# Shaping a minibinder for an archaeal methionine–tRNA ligase

The starting design is a 66-residue minibinder that rests two helices against an archaeal methionine–tRNA ligase, the enzyme that attaches methionine to its tRNA.

Target sequence, possibly one domain of the enzyme: MSVSEYERISFDKFEAVDLRVAKILDAEVHQSTRKPMYKLTLDLGELGKRTIVAGIGAFYGRDELIGKKIVVVANLAPRTIAGVVSDGMLLAAEDELNVSLIVPDKDAAPGSRIH

Starting design: MKGLSKKEKLAVELAIILGDVLEHIRVNRKYAKEKGASEEEKKEFMRNLFLKSLIRVRRAVKKYSQ

Backbone model:
Amino acid sequence: MSVSEYERISFDKFEAVDLRVAKILDAEVHQSTRKPMYKLTLDLGELGKRTIVAGIGAFYGRDELIGKKIVVVANLAPRTIAGVVSDGMLLAAEDELNVSLIVPDKDAAPGSRIH
Amino acid sequence: MKGLSKKEKLAVELAIILGDVLEHIRVNRKYAKEKGASEEEKKEFMRNLFLKSLIRVRRAVKKYSQ
Repeated sequence: MSVSEYERISFDKFEAVDLRVAKILDAEVHQSTRKPMYKLTLDLGELGKRTIVAGIGAFYGRDELIGKKIVVVANLAPRTIAGVVSDGMLLAAEDELNVSLIVPDKDAAPGSRIH
Repeated sequence: MKGLSKKEKLAVELAIILGDVLEHIRVNRKYAKEKGASEEEKKEFMRNLFLKSLIRVRRAVKKYSQ
């Protein structure tokens, strides 16, 4: 894609996306036929607890996920993934070699807004 | 892992990676049987799991090998 074809969004479109800090309270290997997945139980502070399903199982083990603070899209329409309602989506960076979760650099309470 | 040598820390991390891989295999085999997964789907899952888990192994080796 050339630079002249790079589409821009209005600020209103960005503001419509509710990005929050979430703390992973639990991670469970989730059933899948295509790629390794975890079912994550998240603490979103004032928004309560949520479950999401994420295809990061080949890159992260359960023990390193629990307690980790991550960035989630909190207002994404829920989807059912292999029998579990996934209510949100984590953010990750991907390159040729890795998938890397997007996390707060310093202290941030669960439920903190990201803008 | 406080008090462990670099060699011992590596061994622990590799064991954790292996445990994670084995759990993913166990859950996938059960679910693939239940869903009647094709041979191609089974191959794709194993390729995703093993090839990408090797990245975790390589990083663990680099981390504790100096």

From the binder's first helix, E23, H24, V27, N28 and Y31 meet the target around V29 and the loop that follows it. From the second, F45, N48 and L49 cover that loop from T33 to P36, while K52 and R56 reach another target loop around F59.

All structures and binding changes here are computed, not measured. Each mutant carries one substitution in the binder and is compared with the working design, the best so far.

## Y31E

Does Y31E bring about stronger predicted binding than the starting design?

Result: No, predicted binding weakens sharply. Y31, on the binder's first helix, lies against target Q31, S32, T33 and A82. With glutamate, the model cannot place the binder reliably. A small, charged side chain is probably a poor replacement for the ring's broad surface.

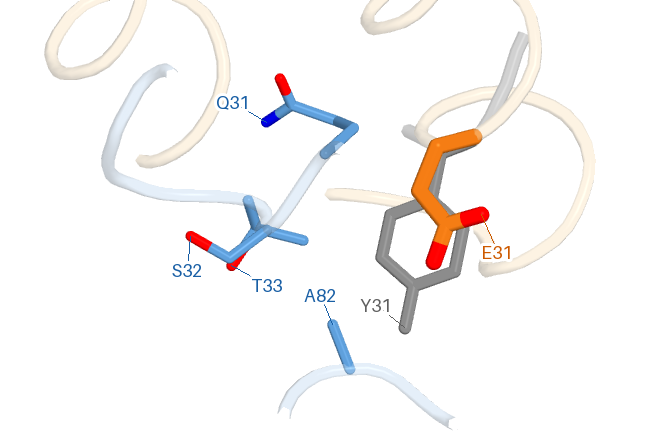
Y31E beside target Q31, S32, T33 and A82, with the old side chain gray, the new one orange and target residues blue. Throughout, dashed lines are the polar contacts of just the one model drawn; only those that persist from model to model count as bonds in the text.

## Y31L

Is Y31L a substitution I'd regret ordering, going by predicted binding?

Result: Probably; it gets much worse. Leucine is uncharged and hydrophobic, yet this mutant also lacks a dependable pose. Hydrophobicity alone seems insufficient here, perhaps because a short, branched chain cannot span target Q31 to T33 and A82 as tyrosine does.

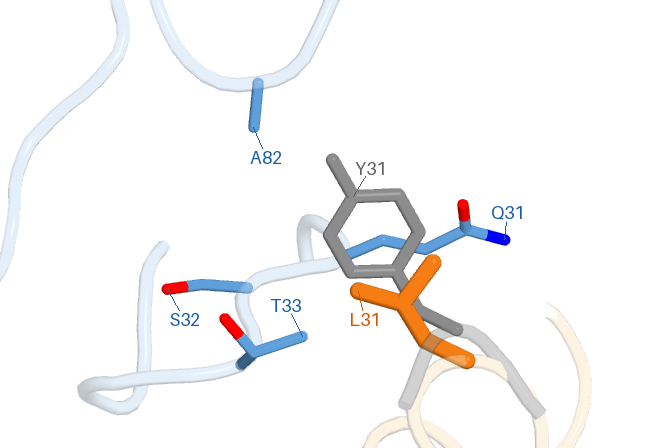
Y31L with target Q31, S32, T33 and A82.

## H24F

For the H24F mutant, in which direction does predicted binding move?

Result: Upward: it improves. Binder H24, on the first helix, touches target V29, P36, Y38 and G57 and hydrogen-bonds to Y38. Phenylalanine gives up that bond, keeps those neighbors and adds target M37. This largely nonpolar patch appears to value a hydrophobic ring above the hydrogen bond. H24F enters the working design.

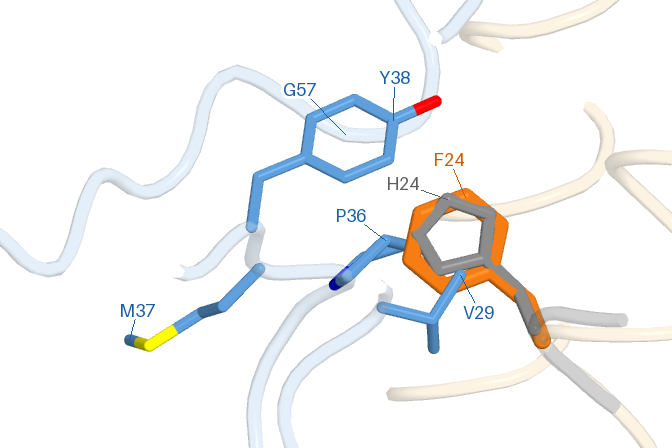
H24F with target V29, P36, M37, Y38 and G57.

## Y31N

Is Y31N expected to bind more strongly than the working design?

Result: No, predicted binding is far weaker, and the binder's placement becomes uncertain. Asparagine could offer hydrogen bonds to target Q31, S32 and T33, but has little surface to lay against them. Charged, hydrophobic and neutral polar replacements have all cost binding in the model, suggesting that the ring's size and shape matter.

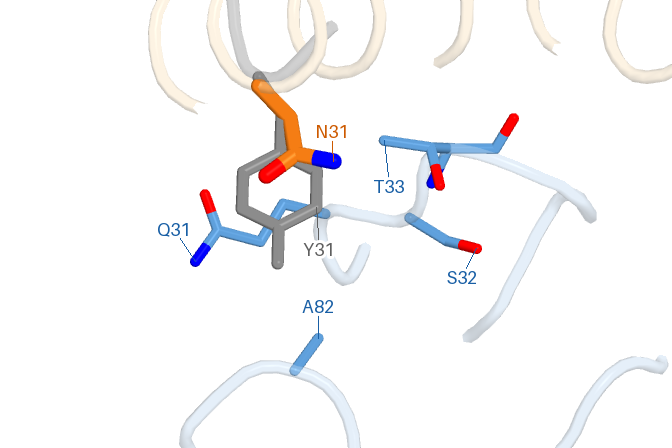
Y31N with target Q31, S32, T33 and A82.

## R59Y

Would the predictions make me regret ordering R59Y?

Result: Not really; modelled binding is about unchanged. Binder R59, on the second helix, only grazes target F59 and V99. Tyrosine makes a hydrogen bond to target N98, while binder N48 loses its bond to the backbone of target R34. The changes may offset each other, or this peripheral position may matter little. R59 stays.

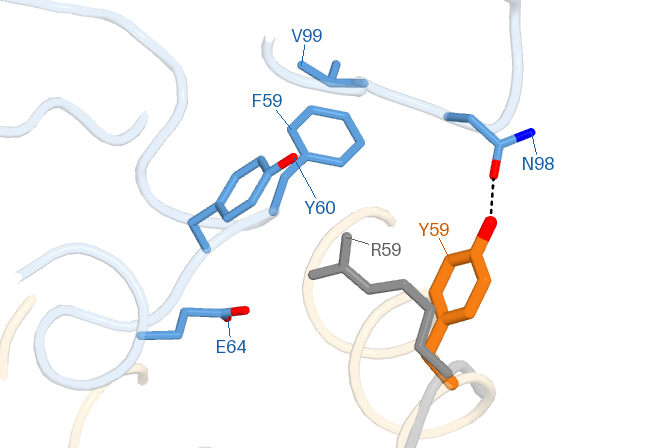
R59Y with target F59, Y60, E64, N98 and V99.

## F45Y

Which way does F45Y shift predicted binding?

Result: Upward: the mutant is expected to bind better. Binder F45, on the second helix, lies along target T33, R34, K35 and P36. Tyrosine keeps R34 through P36 and trades T33 for S32, while binder N48's bond to the target R34 backbone drops out. A hydroxyl may suit this polar loop, but it forms no evident hydrogen bond, so the contacts leave the gain unexplained. F45Y is carried forward.

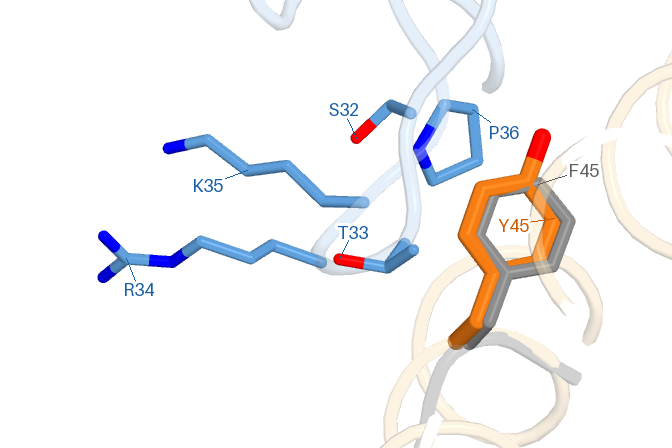
F45Y with target S32, T33, R34, K35 and P36.

## L49K

Does L49K strengthen binding in the model?

Result: No, predicted binding falls steeply. Binder L49, on the second helix, rests on target P36, which binder F24 and Y45 also touch. With lysine, no trustworthy pose emerges. The likely trouble is a charge pushed into this hydrophobic cluster, close to the target's positive K35.

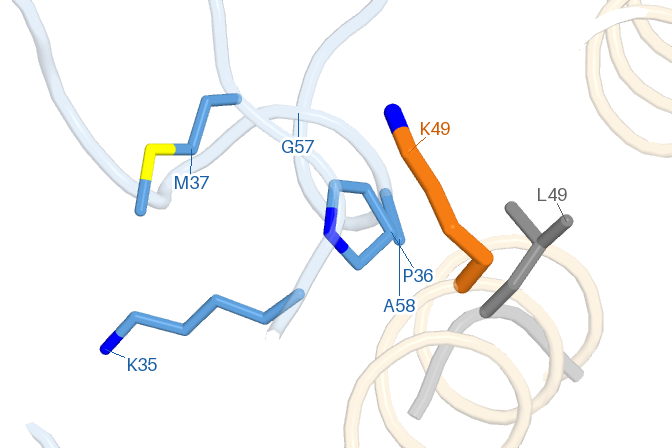
L49K laid onto the earlier design's pose, with target K35, P36, M37, G57 and A58.

## E41W

On predicted binding, is E41W an order I'd regret?

Result: Probably; computed binding gets far worse. Binder E41, on the second helix, merely brushes target T33, yet tryptophan leaves the model unsure where the binder sits. That faint contact does not explain such a loss. The bulky ring may crowd the loop, or the negative charge near target R34 may be missed.

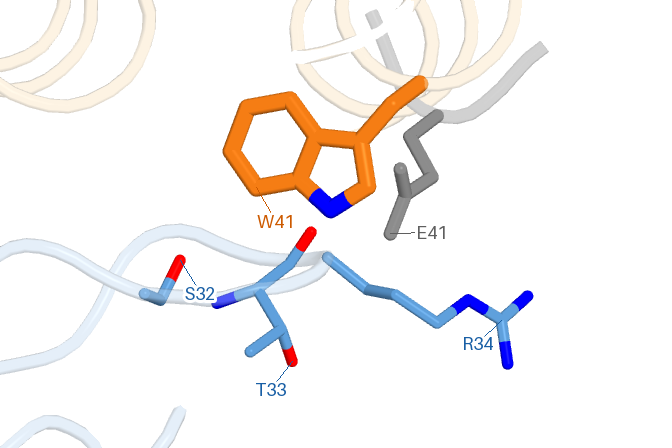
E41W with target S32, T33 and R34.

## F24S

In which direction does F24S take predicted binding?

Result: Downward, by a wide margin. Binder F24 covers target V29, P36, Y38 and G57, and the serine mutant has no reliable placement. Being small and polar, serine presumably leaves unfilled the space that histidine and phenylalanine both occupy.

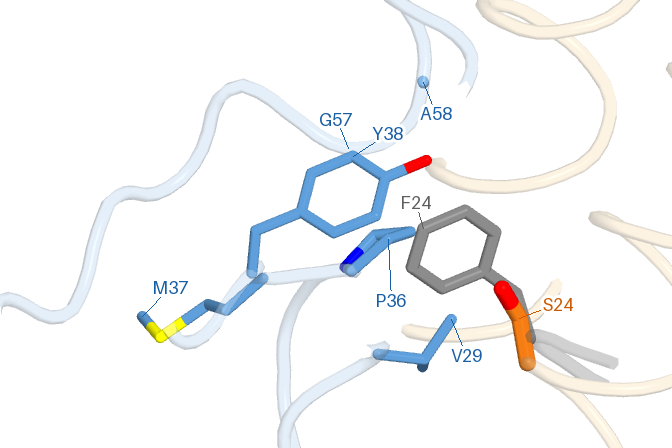
F24S with target V29, P36, M37, Y38, G57 and A58.

## Y45W

Does Y45W give stronger predicted binding than the working design?

Result: No, it weakens greatly. Binder Y45 lies against target S32, R34, K35 and P36. Tryptophan keeps the last three, touches T33 and hydrogen-bonds to the S32 backbone. These reasonable-looking contacts do not account for the drop. Since phenylalanine and tyrosine both fit, the double ring may simply be too large.

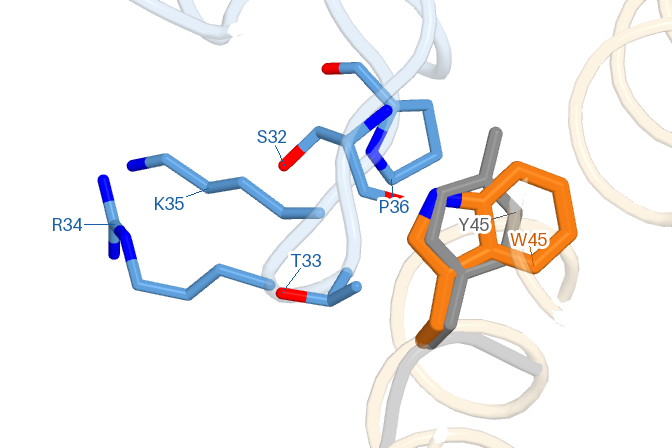
Y45W with target S32, T33, R34, K35 and P36.

## N28H

Would I regret ordering N28H, judging by the model?

Result: No, it improves predicted binding. Binder N28, on the first helix, hydrogen-bonds to the backbone of target S32. Histidine preserves that bond and adds ring contact with target T33. Binder Y45 now touches T33 too, and binder E41 hydrogen-bonds to T33 and leans on target R34. Farther away, binder R56 loses its contact with target Y60 and its salt bridge to E64. A closer grip on the loop seems to outweigh those losses, and N28H joins the working design.

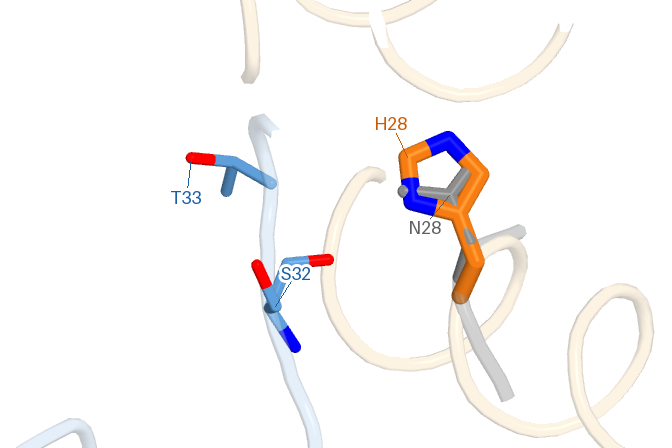
N28H with target S32 and T33.

## F24V

For the F24V mutant, which way does predicted binding go?

Result: Downward: it deteriorates severely, and the model finds no convincing pose. Valine is hydrophobic but probably too short to bridge target V29, P36, Y38 and G57 as binder F24 does. Even the more polar histidine holds a pose here, which points to a need for reach and a flat ring.

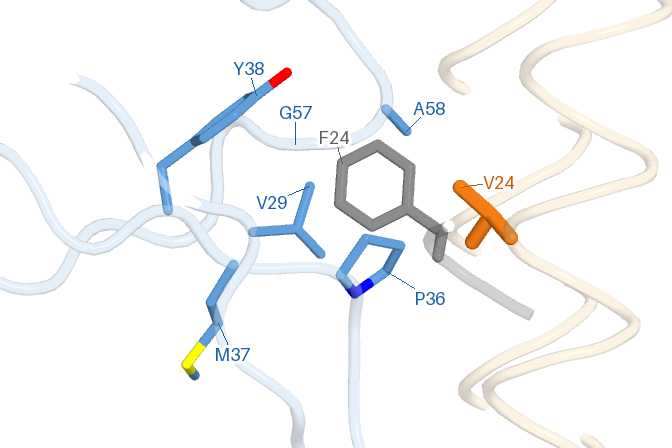
F24V with target V29, P36, M37, Y38, G57 and A58.

## K52E

Is stronger binding predicted for K52E?

Result: Yes, the model gives stronger binding. Binder K52, on the second helix, touches target A58 and F59. Glutamate keeps both, adds target P36 and hydrogen-bonds to the A58 backbone. A carboxylate can accept a bond from a backbone NH, which lysine cannot, and this plausibly helps.

Elsewhere, binder D20 gains a salt bridge with target R62, and binder E23 touches that arginine too. Binder F24 shifts from target G57 to A58, and binder R59 loses a bond to the target F59 backbone. K52E is kept.

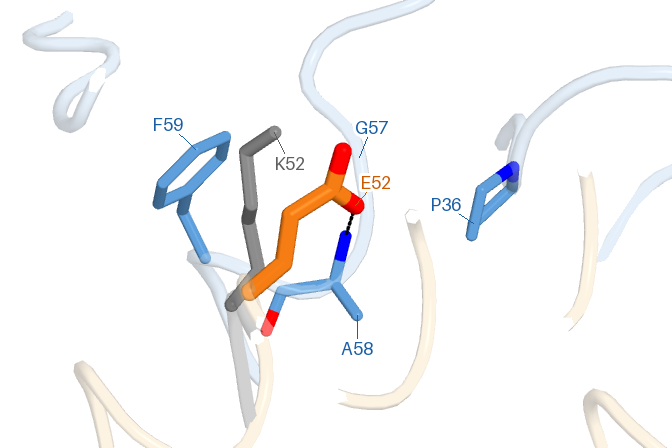
K52E with target P36, G57, A58 and F59.

## F24V with E52 present

With E52 in the binder, is F24V something the predictions would have me regret?

Result: Probably; predicted binding gets much worse. This time the contacts can be compared: binder F24 touches target V29, P36, Y38 and A58, whereas valine reaches only V29. Binder D20 and E23 lose target R62, and E23 also leaves V29, although binder R59 regains its bond to the target F59 backbone. The ring appears to seat this whole stretch of helix.

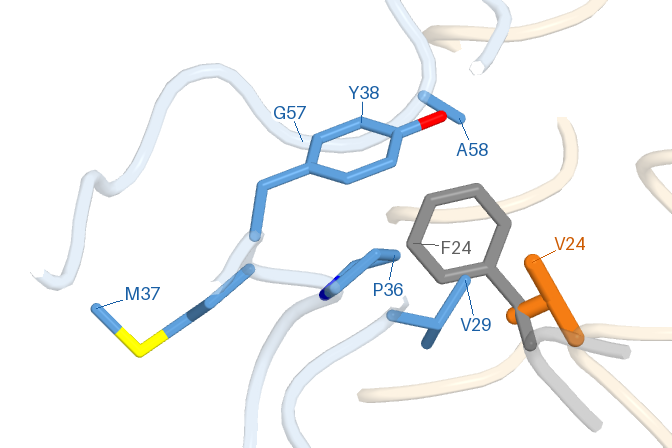
F24V with target V29, P36, M37, Y38, G57 and A58.

## G19Y

In which direction, if any, does G19Y change predicted binding?

Result: Neither; it stays about level. Binder G19, on the first helix, lies just within reach of target R62. Tyrosine finds no consistent partner, and binder E23 loses its contact with R62. Added bulk seems to offer little where it does not engage the target. G19 remains.

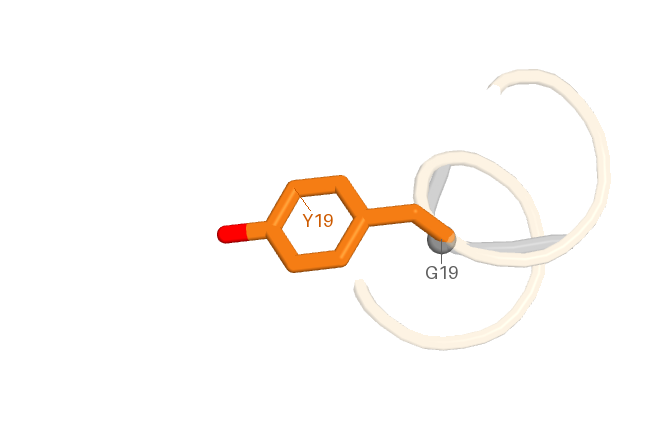
G19Y, with no target residue close enough to be drawn.

## Y31L with Y45, H28, F24 and E52 present

On this working design, does Y31L bring about stronger predicted binding?

Result: No, it is far weaker. Leucine keeps tyrosine's contacts with target Q31, S32 and T33 but misses A82. Binder A37 also loses target T33, and binder D20 and E23 lose target R62. As with the other replacements here, the shorter side chain probably cannot cover enough of the loop.

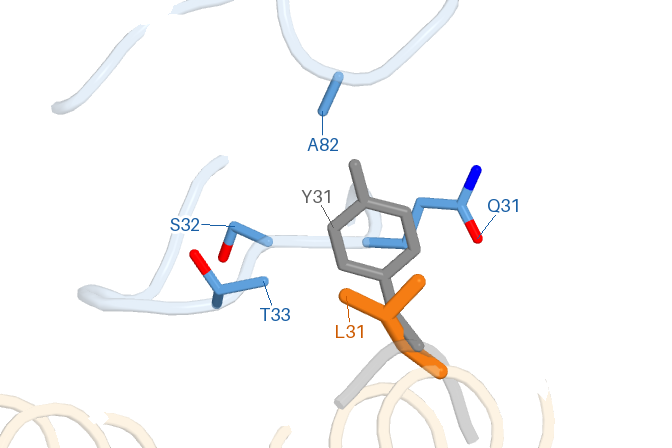
Y31L with target Q31, S32, T33 and A82.

## What this target wants

The best design combines H24F, F45Y, N28H and K52E. It is predicted to bind far better than the start, with a confidently modelled interface.

Final design: MKGLSKKEKLAVELAIILGDVLEFIRVHRKYAKEKGASEEEKKEYMRNLFLESLIRVRRAVKKYSQ

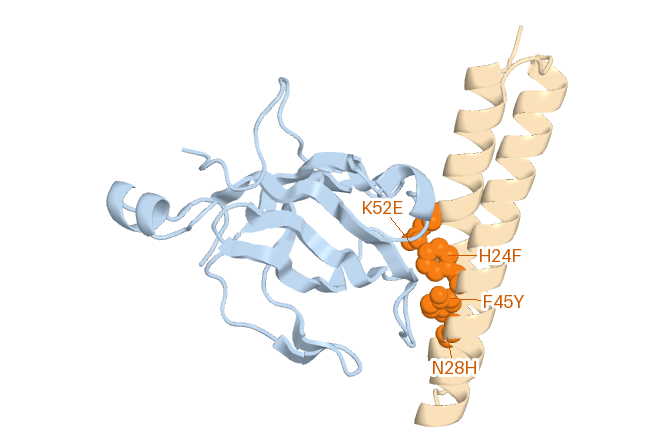
The whole final complex, with the target pale blue, the binder pale orange and side chains that differ from the start as orange spheres.

The predictions favor well-sized rings around the target's V29 to Y38 stretch. Binder position 24 does best with phenylalanine against target V29, P36, Y38 and A58. Position 31 needs the reach of tyrosine, from the loop across to target A82. Position 45 prefers tyrosine along target T33 to P36, with the nonpolar binder L49 beside it on P36.

Around this core, the model favors polar groups that meet the target's backbone: binder H28 at target S32, and binder E52 at target A58. In the final model, binder E41 and E44 form salt bridges with target R34, binder D20 with target R62, and binder R56 again with target E64, though their individual worth is not isolated.

The predictions argue against small side chains at binder positions 24 and 31, lysine at 49, and tryptophan at 41 or 45. Tyrosine at the outlying positions 19 and 59 brings no expected benefit.